# Designing a Minibinder for a DUF192 Domain-Containing Protein, Change by Change

Our target is a DUF192 domain-containing protein from Candidatus Kaiserbacteria, possibly shown here as just one domain.

Target sequence: MQNSAQTPLPVAATQNPASSTVRIGGETLRVTVAATEAARERGLSGRTGLLGDEGMLFVFPRDGTYAFWMKDMLFSIDIIWISPGGRIVHVAPNVSPATYPEDFVSPASARYVLEVPAGFVDAHGVKVGDIVGL

Starting binder sequence: EEEGEFGGHMFIFDVGEFTREKFREYMLRLLEGYFEKEEGEFSEEEKEEIRREVEELYEELMKLFSPARPLELRKLARRNIREILERMRRRR

Predicted complex (target, then binder):
């Protein structure tokens, strides 16, 4: 089965959600990749937190001005918007569940959004313009 | 009703692709979010009055609608909806 790249796996045995590592601020994070519409809508829903070296990477099919809010979230995060080339274009630090229904949007186009534990950006000196190793 | 125990999603949309219909939906979802945050703050009659004012706001903003300026429309909608809510609060 491994040799047949043309034959998709059965639906009941779908691939695990993509996971990867991301290099940012001198750190290597383990990320869950949200690359489908359903995965992006779900986001971090149901989670009670993130480990300090854990995050979620949202991957969009095109560049856009993507807005996020904290509906039904249980913990605070930093939200990081990233250009197709891996450059940070905007950061919303320390976003609390209590902010809902405010939304957060990058004024510049992005292809990726990285969500990490609140305080990560400050702790690691992450800034707009930095390069993220995707 | 499938929002069970965890119920939640991060609202994701491309603000730069607002159609008139998507912008209206955005405004109403924002308003409903305010009602959800402060459950019981407004009576059902007050909520209906606020919804009517938000619909009127939408019609006014559509006179300014431009696909090239969606972030400005977003800012105007957010500011004006907050002002409507504050006005209703002061009437009590």
């Amino acid at each position: 089965m491994q040799n047949s790249a043309q034959t998709p796996l059965p639906v009941a045995a779908t691939q695990n959600p993509a996971s990867s590592t991301v290099r940012i601020g001198g750190e290597t994070l383990r990320v869950t990749v949200a690359a489908t519409e359903a995965a992006r809508e779900r986001g971090l829903s149901g989670r009670t937190g993130l480990l300090g070296d854990e995050g979620m990477l949202f991957v969009f099919p095109r560049d856009g001005t993507y807005a996020f809010w904290m509906k039904d979230m249980l913990f605070s995060i930093d939200i990081i918007w990233i250009s197709p080339g891996g450059r940070i274009v905007h950061v919303a630090p320390n976003v609390s569940p209590a902010t809902y229904p405010e939304d957060f949007v990058s004024p510049a186009s992005a292809r990726y959004v990285l969500e990490v534990p609140a305080g990560f950006v400050d702790a690691h000196g992450v800034k707009v313009g930095d390069i993220v190793g995707l | 009703e499938e929002e069970g125990e965890f119920g939640g999603h991060m609202f994701i949309f491309d603000v730069g692709e607002f159609t008139r219909e998507k912008f209206r939906e955005y405004m109403l979802r924002l308003l409903e979010g305010y009602f959800e945050k402060e459950e019981g703050e407004f009576s059902e009659e007050e909520k209906e009055e606020i919804r009517r004012e938000v619909e009127e706001l939408y019609e006014e903003l559509m006179k300014l609608f431009s696909p090239a300026r969606p972030l400005e429309l977003r800012k105007l909608a957010r500011r004006n909806i907050r002002e409507i809510l504050e006005r209703m609060r002061r009437r009590r």

Everything you'll hear is computed: the structures are predicted, and a model's judgment of the interface, not a bench experiment, decides how each change fares.

## Gly7→Arg + Met10→Val + Glu17→Arg

All three positions are in binder loops flanking the first strand. Gly7 lightly touches the target's Ser45 and Asp72, Met10 rests on the target's Phe68, and Glu17 grazes the target's Arg62.

With Gly7→Arg + Met10→Val + Glu17→Arg introduced, the predicted affinity of the binder for the target holds steady, so the starting design stays our reference. Val10 now covers the target's Phe60 as well as Phe68, while Arg17 sits near Arg62, positive beside positive. Perhaps that repulsion offsets the extra greasy contact.

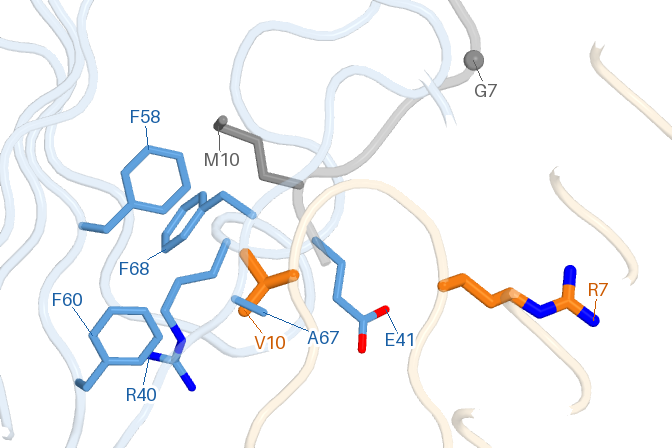
Met10→Val and Gly7→Arg, with the old side chains gray, the new ones orange and the target's residues blue, including Phe60, Phe68 and Glu41. In every panel, a dashed line is a polar contact in that particular model; the text goes by what most predictions agree on, which may be fewer bonds.

## Glu1→Gln + Glu2→Phe + Glu5→Asn

Now the binder's very beginning, a loop. In the best design so far, none of these three glutamates has a lasting contact with the target.

Here's the takeaway for Glu1→Gln + Glu2→Phe + Glu5→Asn: predicted binding improves. All three changes are carried forward. Asn5 gains a hydrogen bond from its backbone to the target's Glu41, while Gln1 and Phe2 still touch nothing steadily. Nearby, the binder's Met10 reaches the target's Tyr66, and the binder's Phe11 reaches Ala67 and Asp103. Removing three negative charges near Glu41 may ease repulsion, but we can't say which change matters most.

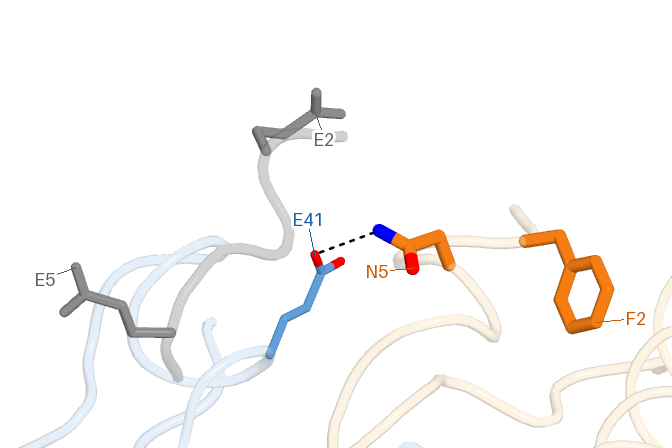
Glu2→Phe and Glu5→Asn, drawn with the target's Glu41.

## Phe6→Tyr + Gly7→Tyr

Next door in the same loop, the binder's Phe6 lies against the target's Trp69, and Gly7 just brushes the target's Lys71.

In silico, Phe6→Tyr + Gly7→Tyr should lower affinity for the target, and by a large margin. The best design so far stands. Tyr6 keeps its contact with Trp69, and Tyr7 settles against the target's Glu41. But Asn5 loses its backbone hydrogen bond to Glu41, and the binder's His9 comes away from the target's Phe68. A bulky ring replacing glycine probably crowds this loop.

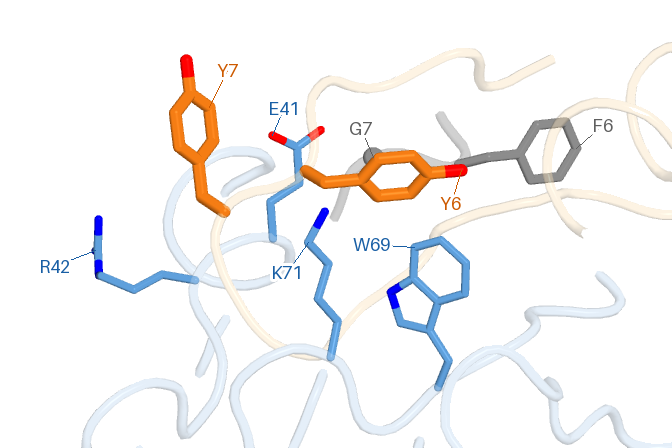
Gly7→Tyr and Phe6→Tyr, drawn with the target's Glu41, Arg42, Trp69 and Lys71.

## Gly4→Lys + Val15→Phe + Leu30→Phe

This round spans three regions. Gly4, in the opening loop, skims the target's Glu37 and Glu41. Val15, in the loop after the first strand, has no steady contact. Leu30, on the first helix, sits against the target's Pro101.

For the binder in complex with the target, the Gly4→Lys + Val15→Phe + Leu30→Phe variant is predicted to be an affinity-neutral change, and it isn't carried forward. The whole pose shifts. Phe15 now covers the target's Thr65 and Ala67 and shares a backbone hydrogen bond with Thr65. Phe30 moves onto Glu102, and Lys4 only grazes Gly46. Gains around Phe15 are likely balanced by losses in the opening loop, where Asn5 and Gly8 both give up backbone hydrogen bonds.

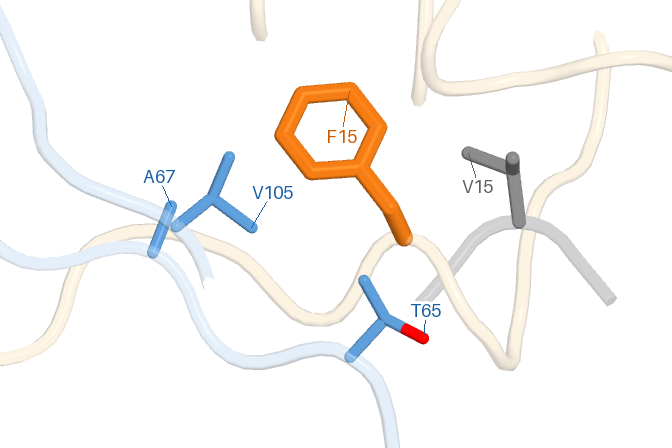
Val15→Phe, drawn with the target's Thr65, Ala67 and Val105.

## His9→Asn + Tyr26→Leu + Lys37→Thr

His9 is a busy loop residue. Its backbone bonds with the target's Glu41 and Trp69, and its side chain hydrogen-bonds to Glu115 and to the backbone of Trp69, while lying against Phe58, Phe68 and Met73. On the first helix, the binder's Tyr26 hydrogen-bonds to the target's Asp103, and Lys37 to the backbone of Ala98 and Tyr100.

With His9→Asn + Tyr26→Leu + Lys37→Thr in place, predicted binding falls sharply, and the best design so far is unchanged. The model can't place the new residues reliably, so we can't read their contacts. One likely factor is that leucine's side chain can't hydrogen-bond at all.

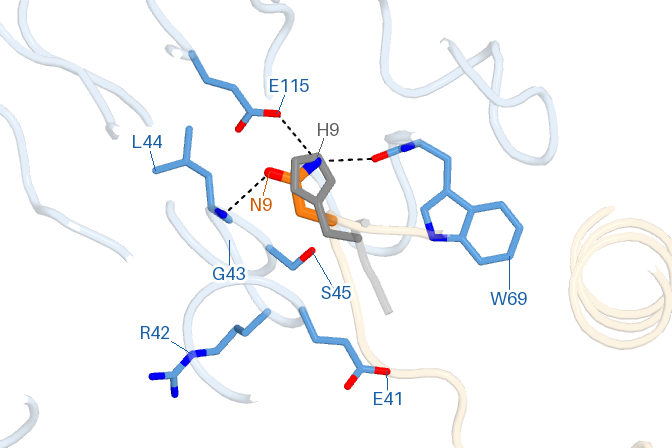
His9→Asn, drawn with target residues including Glu41, Trp69 and Glu115.

## Phe11→Met + Leu31→Ala

The binder's Phe11, just before the first strand, shares a backbone hydrogen bond with the target's Ala67 and lies against Ala67, Trp69 and Asp103. Leu31, on the first helix, makes no steady contact.

With Phe11→Met + Leu31→Ala, the binder likely ranks below the best design so far, which we keep. Met11 holds every one of those contacts and adds Phe68, so its own contacts don't explain the drop. The neighbors do worse: Asn5 loses its bond to Glu41, and His9 and Met10 each lose an aromatic partner. Perhaps the flexible methionine holds this stretch less firmly than the ring did.

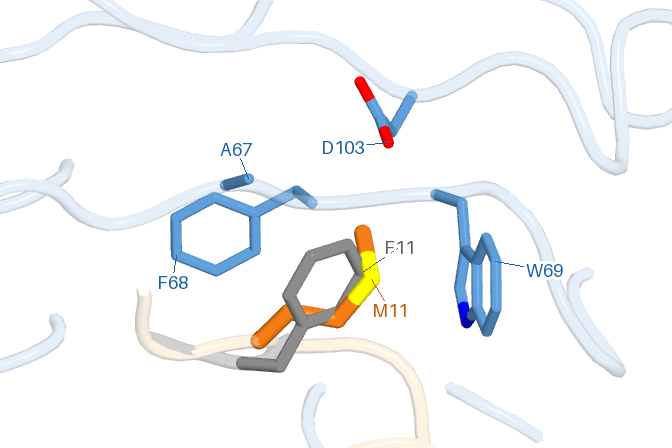
Phe11→Met, drawn with the target's Ala67, Phe68, Trp69 and Asp103.

## Phe11→Met + Phe13→Ala

Phe11→Met returns with a different partner. Phe13, in the binder's first strand, shares a backbone hydrogen bond with the target's Thr65.

With Phe11→Met + Phe13→Ala introduced, the predicted affinity of the binder for the target falls steeply. Neither change is kept. Met11 retains Trp69 and Asp103 but loses Ala67, and Ala13 only skims Thr65, Tyr66 and Ala67. Both backbone hydrogen bonds disappear. New contacts from the binder's Tyr34 and Arg82 to the target's Glu102 don't compensate. Alanine's small side chain probably offers too little surface here.

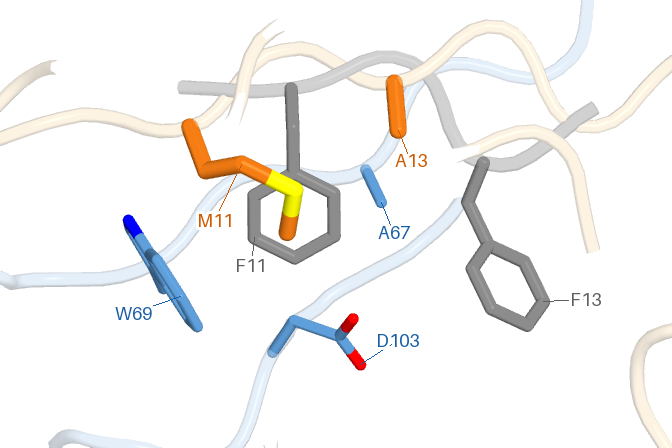
Phe11→Met and Phe13→Ala, drawn with the target's Ala67, Trp69 and Asp103.

## Phe6→Met + Met10→Ile + Arg29→Glu

The binder's Phe6 rests on the target's Trp69. Met10 spreads over Arg40, Glu41, Phe60, Tyr66 and Phe68. Arg29, on the first helix, lies on Trp69 and hydrogen-bonds to Tyr100, though it sits near the like-charged Lys71.

Here's the takeaway for Phe6→Met + Met10→Ile + Arg29→Glu: predicted binding deteriorates, and the best design so far holds its place. The pose shifts. Met6 merely brushes Ser45 and Asp72, Ile10 touches only Trp69, and Glu29 keeps Trp69 but loses Tyr100. The shrunken hydrophobic contact at position 10 is a plausible cause, though three changes arrive together.

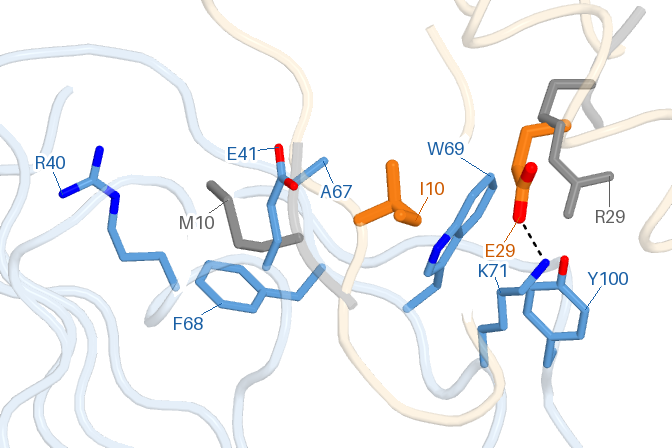
Met10→Ile and Arg29→Glu, drawn with target residues including Phe68, Trp69, Lys71 and Tyr100.

## Glu3→Asp + Phe11→Trp

Glu3, in the opening loop, has no steady contact. Phe11 still has its backbone bond to the target's Ala67 and its contacts with Ala67, Trp69 and Asp103.

In silico, Glu3→Asp + Phe11→Trp should lower affinity for the target, so we go back to the best design so far. Asp3 touches nothing steadily. Trp11 only glances off Tyr66 and Ala67, without the backbone bond. Tryptophan is aromatic too, but probably too large for the space phenylalanine occupies.

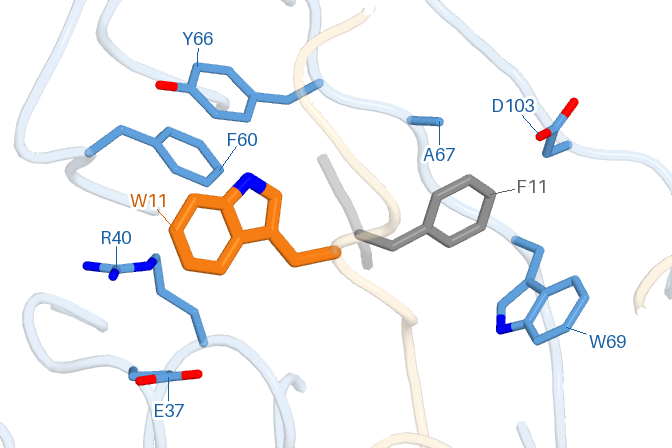
Phe11→Trp, drawn with target residues including Tyr66, Ala67, Trp69 and Asp103.

## Glu3→Asp + Phe13→Tyr + Arg74→Gly

Glu3 again makes no steady contact, and Phe13 has its backbone bond to the target's Thr65. Arg74, on the third helix, forms a salt bridge with the target's Asp103, hydrogen-bonds to that residue's backbone, and also lies against Val105.

For the binder in complex with the target, the Glu3→Asp + Phe13→Tyr + Arg74→Gly variant is predicted to be a strongly affinity-reducing change. None of it is kept. Tyr13 keeps the Thr65 bond and adds contact with Thr65 and Ala67, but Gly74 touches nothing, and the binder's nearby Arg78 loses Pro101 and Glu102. Glycine has no charged side chain to answer Asp103, a likely part of the loss.

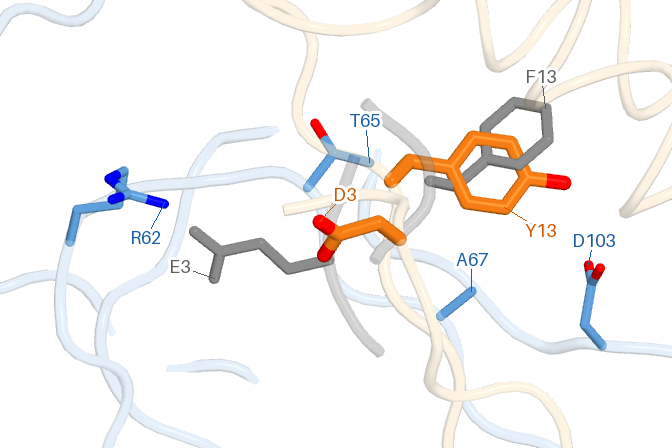
Phe13→Tyr and Glu3→Asp, drawn with the target's Arg62, Thr65, Ala67 and Asp103.

## Phe6→Met + Arg74→Leu

Phe6 starts against the target's Trp69, and Arg74 starts with its salt bridge to Asp103.

With Phe6→Met + Arg74→Leu in place, predicted binding falls a long way, and the best design so far stays put. Met6 makes only light contact with Glu41, Trp69 and Lys71. Leu74 has no steady partner. Leucine has bulk but no charge, so it probably can't stand in for arginine beside Asp103.

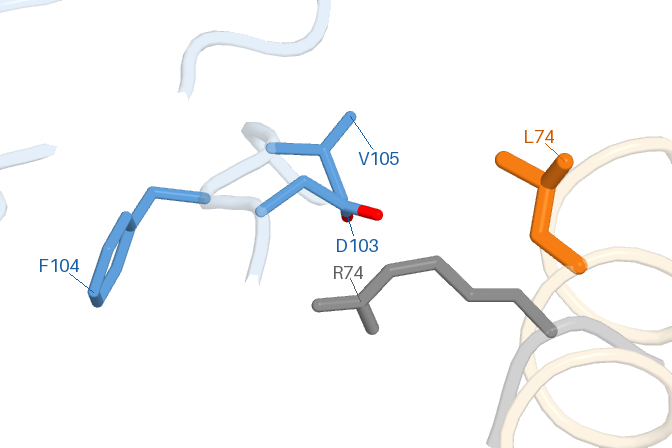
Arg74→Leu, drawn with the target's Asp103, Phe104 and Val105.

## Glu3→Phe + Arg74→Phe

Glu3 is still free of steady contacts, and Arg74 is still paired with the target's Asp103.

With Glu3→Phe + Arg74→Phe, the binder likely ranks far below the best design so far, which remains our reference. Phe3 finds the target's Glu37, and the binder's Tyr26 now leans on Asp103. Phe74, however, touches nothing steadily, and Arg78 again loses Pro101 and Glu102. An aromatic ring, like leucine, brings no positive charge to this acidic spot.

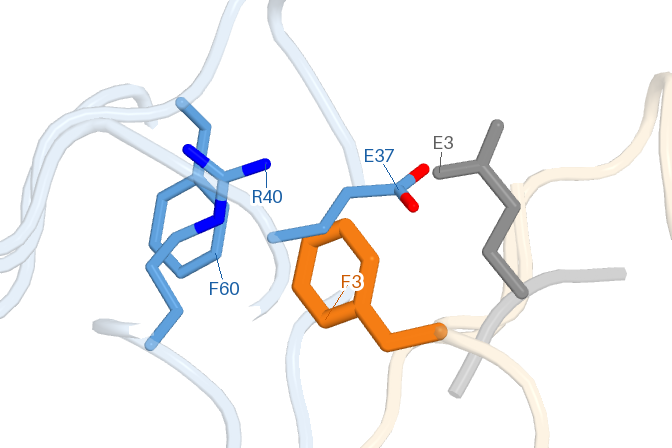
Glu3→Phe, drawn with the target's Glu37, Arg40 and Phe60.

## Phe6→Leu + Ile12→Met

Phe6 lies against the target's Trp69, and Ile12, in the binder's first strand, covers the target's Tyr66.

With Phe6→Leu + Ile12→Met introduced, the predicted affinity of the binder for the target drops heavily, so neither change is adopted. Met12 keeps Tyr66, but Leu6 now only grazes Trp69. Asn5 loses its bond to Glu41, and Met10 loses Tyr66. Leucine lacks the aromatic face that phenylalanine offers tryptophan, which may contribute.

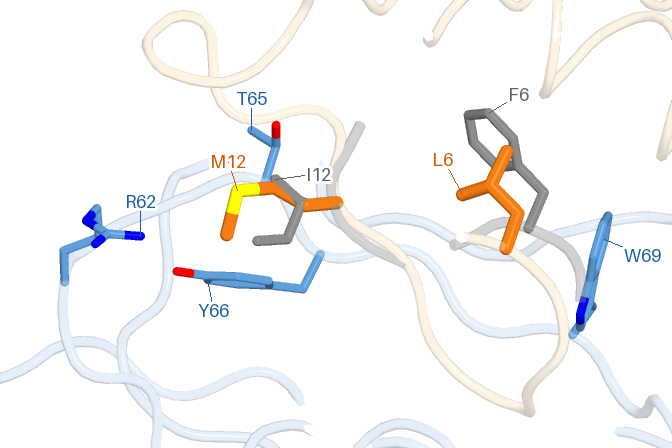
Ile12→Met and Phe6→Leu, drawn with the target's Arg62, Thr65, Tyr66 and Trp69.

## Phe13→Met + Val15→Phe

Phe13 holds its backbone bond to the target's Thr65, while Val15, just past the strand, has no steady contact.

Here's the takeaway for Phe13→Met + Val15→Phe: predicted binding improves. Both changes join the best design so far. The pose shifts, and Met13 now shares its backbone bond with Ala67. Phe15 takes over the one with Thr65 and covers Thr65 and Ala67. Phenylalanine's larger hydrophobic surface probably helps, but Val15→Phe held steady in other company earlier, so it can't take sole credit.

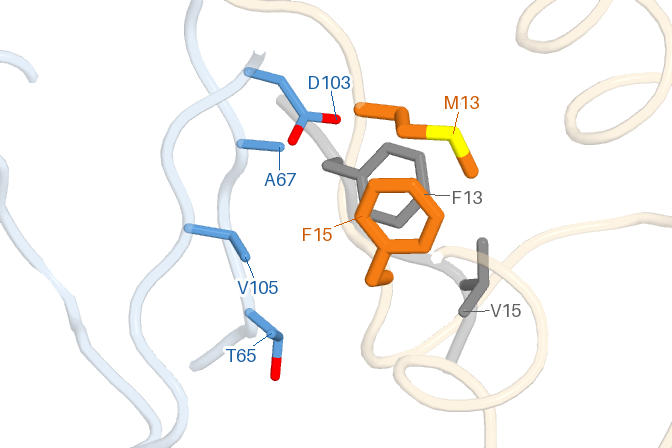
Phe13→Met and Val15→Phe, drawn with the target's Thr65, Ala67, Asp103 and Val105.

## Phe11→Glu + Leu30→Phe

In the shifted pose, the binder's Phe11 bonds through its backbone with the target's Arg40 and nestles among Arg40, Glu41, Phe60, Tyr66 and Phe68. Leu30 sits on Pro101.

In silico, Phe11→Glu + Leu30→Phe should lower affinity for the target dramatically. We keep the best design so far. The pose moves again, and Glu11 has no steady contact. Phe30 does hold Pro101 and adds Glu102. A charged side chain is probably a poor substitute in such an aromatic setting.

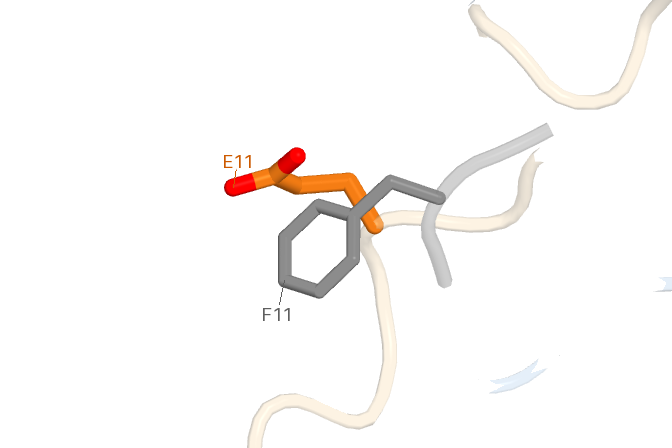
Phe11→Glu, with no target residue close enough to be drawn.

## Phe11→Glu + Met27→Ala + Pro67→Glu

The same Phe11 change comes with new companions: Met27 on the first helix and Pro67 in a loop, neither in steady contact with the target.

For the binder in complex with the target, the Phe11→Glu + Met27→Ala + Pro67→Glu variant is predicted to be a severely affinity-reducing change, and nothing is carried forward. Once more the pose shifts and Glu11 loses all its steady contacts. Ala27 and Glu67 have none either. Since Phe11→Glu is what this round shares with the last, it is the likeliest culprit.

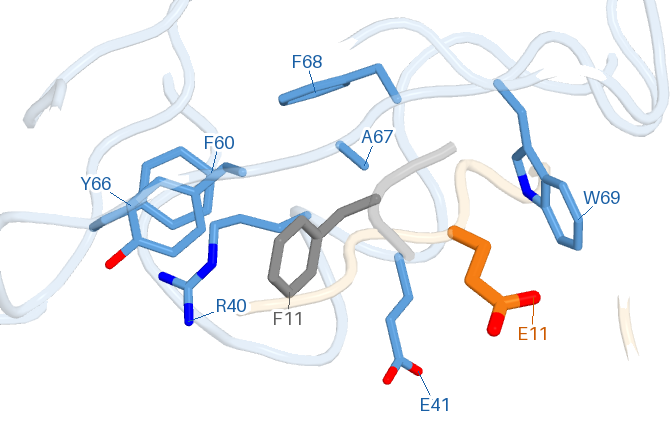
Phe11→Glu, drawn with target residues including Arg40, Phe60, Tyr66 and Phe68.

## Phe6→Tyr + Tyr26→Arg

In the current pose, the binder's Phe6 only brushes the target's Asp72, while Tyr26 hydrogen-bonds to Asp103.

With Phe6→Tyr + Tyr26→Arg in place, predicted binding falls drastically, and the best design so far survives. Neither Tyr6 nor Arg26 makes a steady contact, and the pose shifts. Met10 gives up Gly43, Leu44 and its backbone bond with Trp69. On charge alone, arginine might seem suited to Asp103, but opposite charge apparently isn't enough at this position.

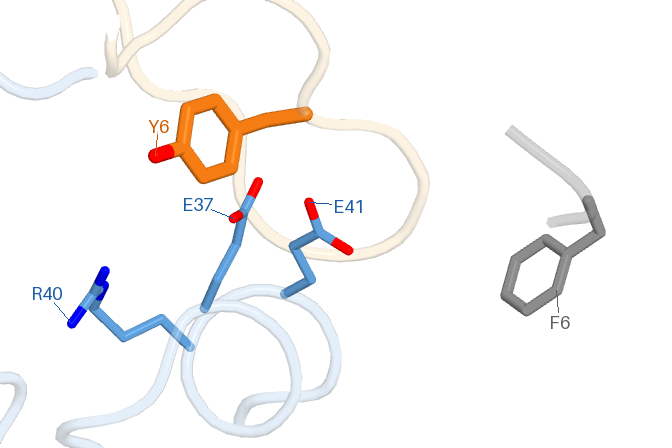
Phe6→Tyr, drawn with the target's Glu37, Arg40 and Glu41.

## Glu3→Leu + Asp14→Asn + Gly16→Ala

Glu3 has no steady contact. Asp14, in the first strand, forms a salt bridge with the target's Arg62, hydrogen-bonds to the backbone of Thr65, and touches Gly64 and Tyr66. Gly16, in the following loop, grazes Thr65.

With Glu3→Leu + Asp14→Asn + Gly16→Ala, the binder likely ranks alongside the best design so far, which we leave as it is. Asn14 loses the salt bridge but keeps Tyr66 and the hydrogen bond to Thr65. Ala16 picks up Gly64, and Leu3 adds nothing steady. The surviving hydrogen bond may soften the loss of charge.

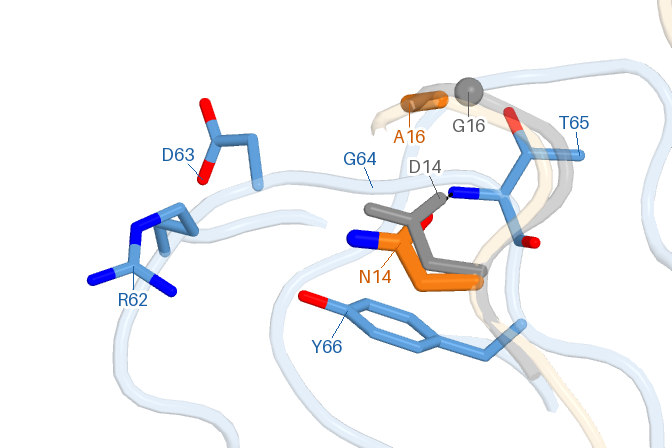
Asp14→Asn and Gly16→Ala, drawn with the target's Arg62, Asp63, Gly64, Thr65 and Tyr66.

## Gly8→Pro + Arg29→Met

Gly8, in the opening loop, lightly touches the target's Glu41, Arg42, Ser45 and Asp72. Arg29, on the first helix, lies along Trp69.

With Gly8→Pro + Arg29→Met introduced, the predicted affinity of the binder for the target falls, and neither change is kept. Pro8 gains a backbone hydrogen bond to Trp69, and Met29 stays on Trp69. Yet Phe11 loses both its backbone bond and its packing with Arg40. Proline's rigidity may disturb the loop leading to Phe11.

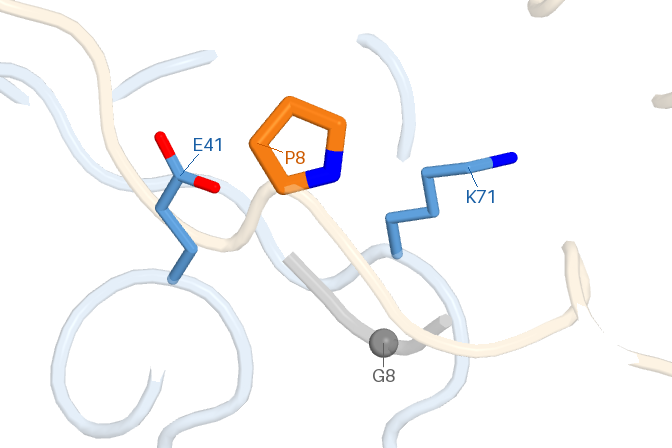
Gly8→Pro, drawn with the target's Glu41 and Lys71.

## The design we end with

The overall best is the design from the Phe13→Met + Val15→Phe round, which also carries Glu1→Gln, Glu2→Phe and Glu5→Asn. It is predicted to bind far better than the start.

Final binder sequence: QFEGNFGGHMFIMDFGEFTREKFREYMLRLLEGYFEKEEGEFSEEEKEEIRREVEELYEELMKLFSPARPLELRKLARRNIREILERMRRRR

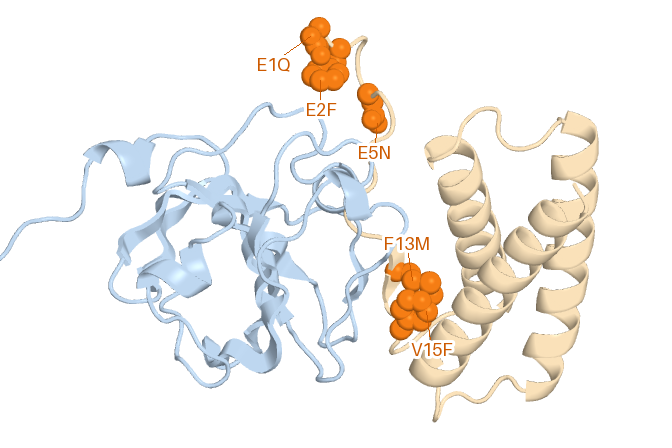
The whole final complex, with the target pale blue, the binder pale orange, and the side chains that differ from the start shown as orange spheres.

## What this target wants from a binder

The predictions favor a binder whose segment from His9 to Phe15 runs along the target, bonding backbone to backbone with Arg40, Glu41, Thr65, Ala67 and Trp69. Within it, position 11 wants phenylalanine: methionine, tryptophan and glutamate all coincide with losses, and glutamate's are the heaviest. Position 15 accepts phenylalanine, which covers Thr65 and Ala67. Position 13 does well as methionine in that company, while alanine and tyrosine appear only in losing combinations.

On the helices, keep the arginine at position 74, facing Asp103. Glycine, leucine and phenylalanine there all lose contact and come with large predicted losses, though never alone. Tyr26 also looks worth keeping for its hydrogen bond to Asp103, since leucine and arginine both arrive in failing combinations. Leave Phe6 alone too: every round that replaces it goes badly, even if its contacts don't fully say why.

Finally, be wary of bulk or rigidity in the Gly7–Gly8 stretch, and of negative charge at the start of the chain, near the target's Glu41. These last lessons rest on changes made together, so hold them loosely.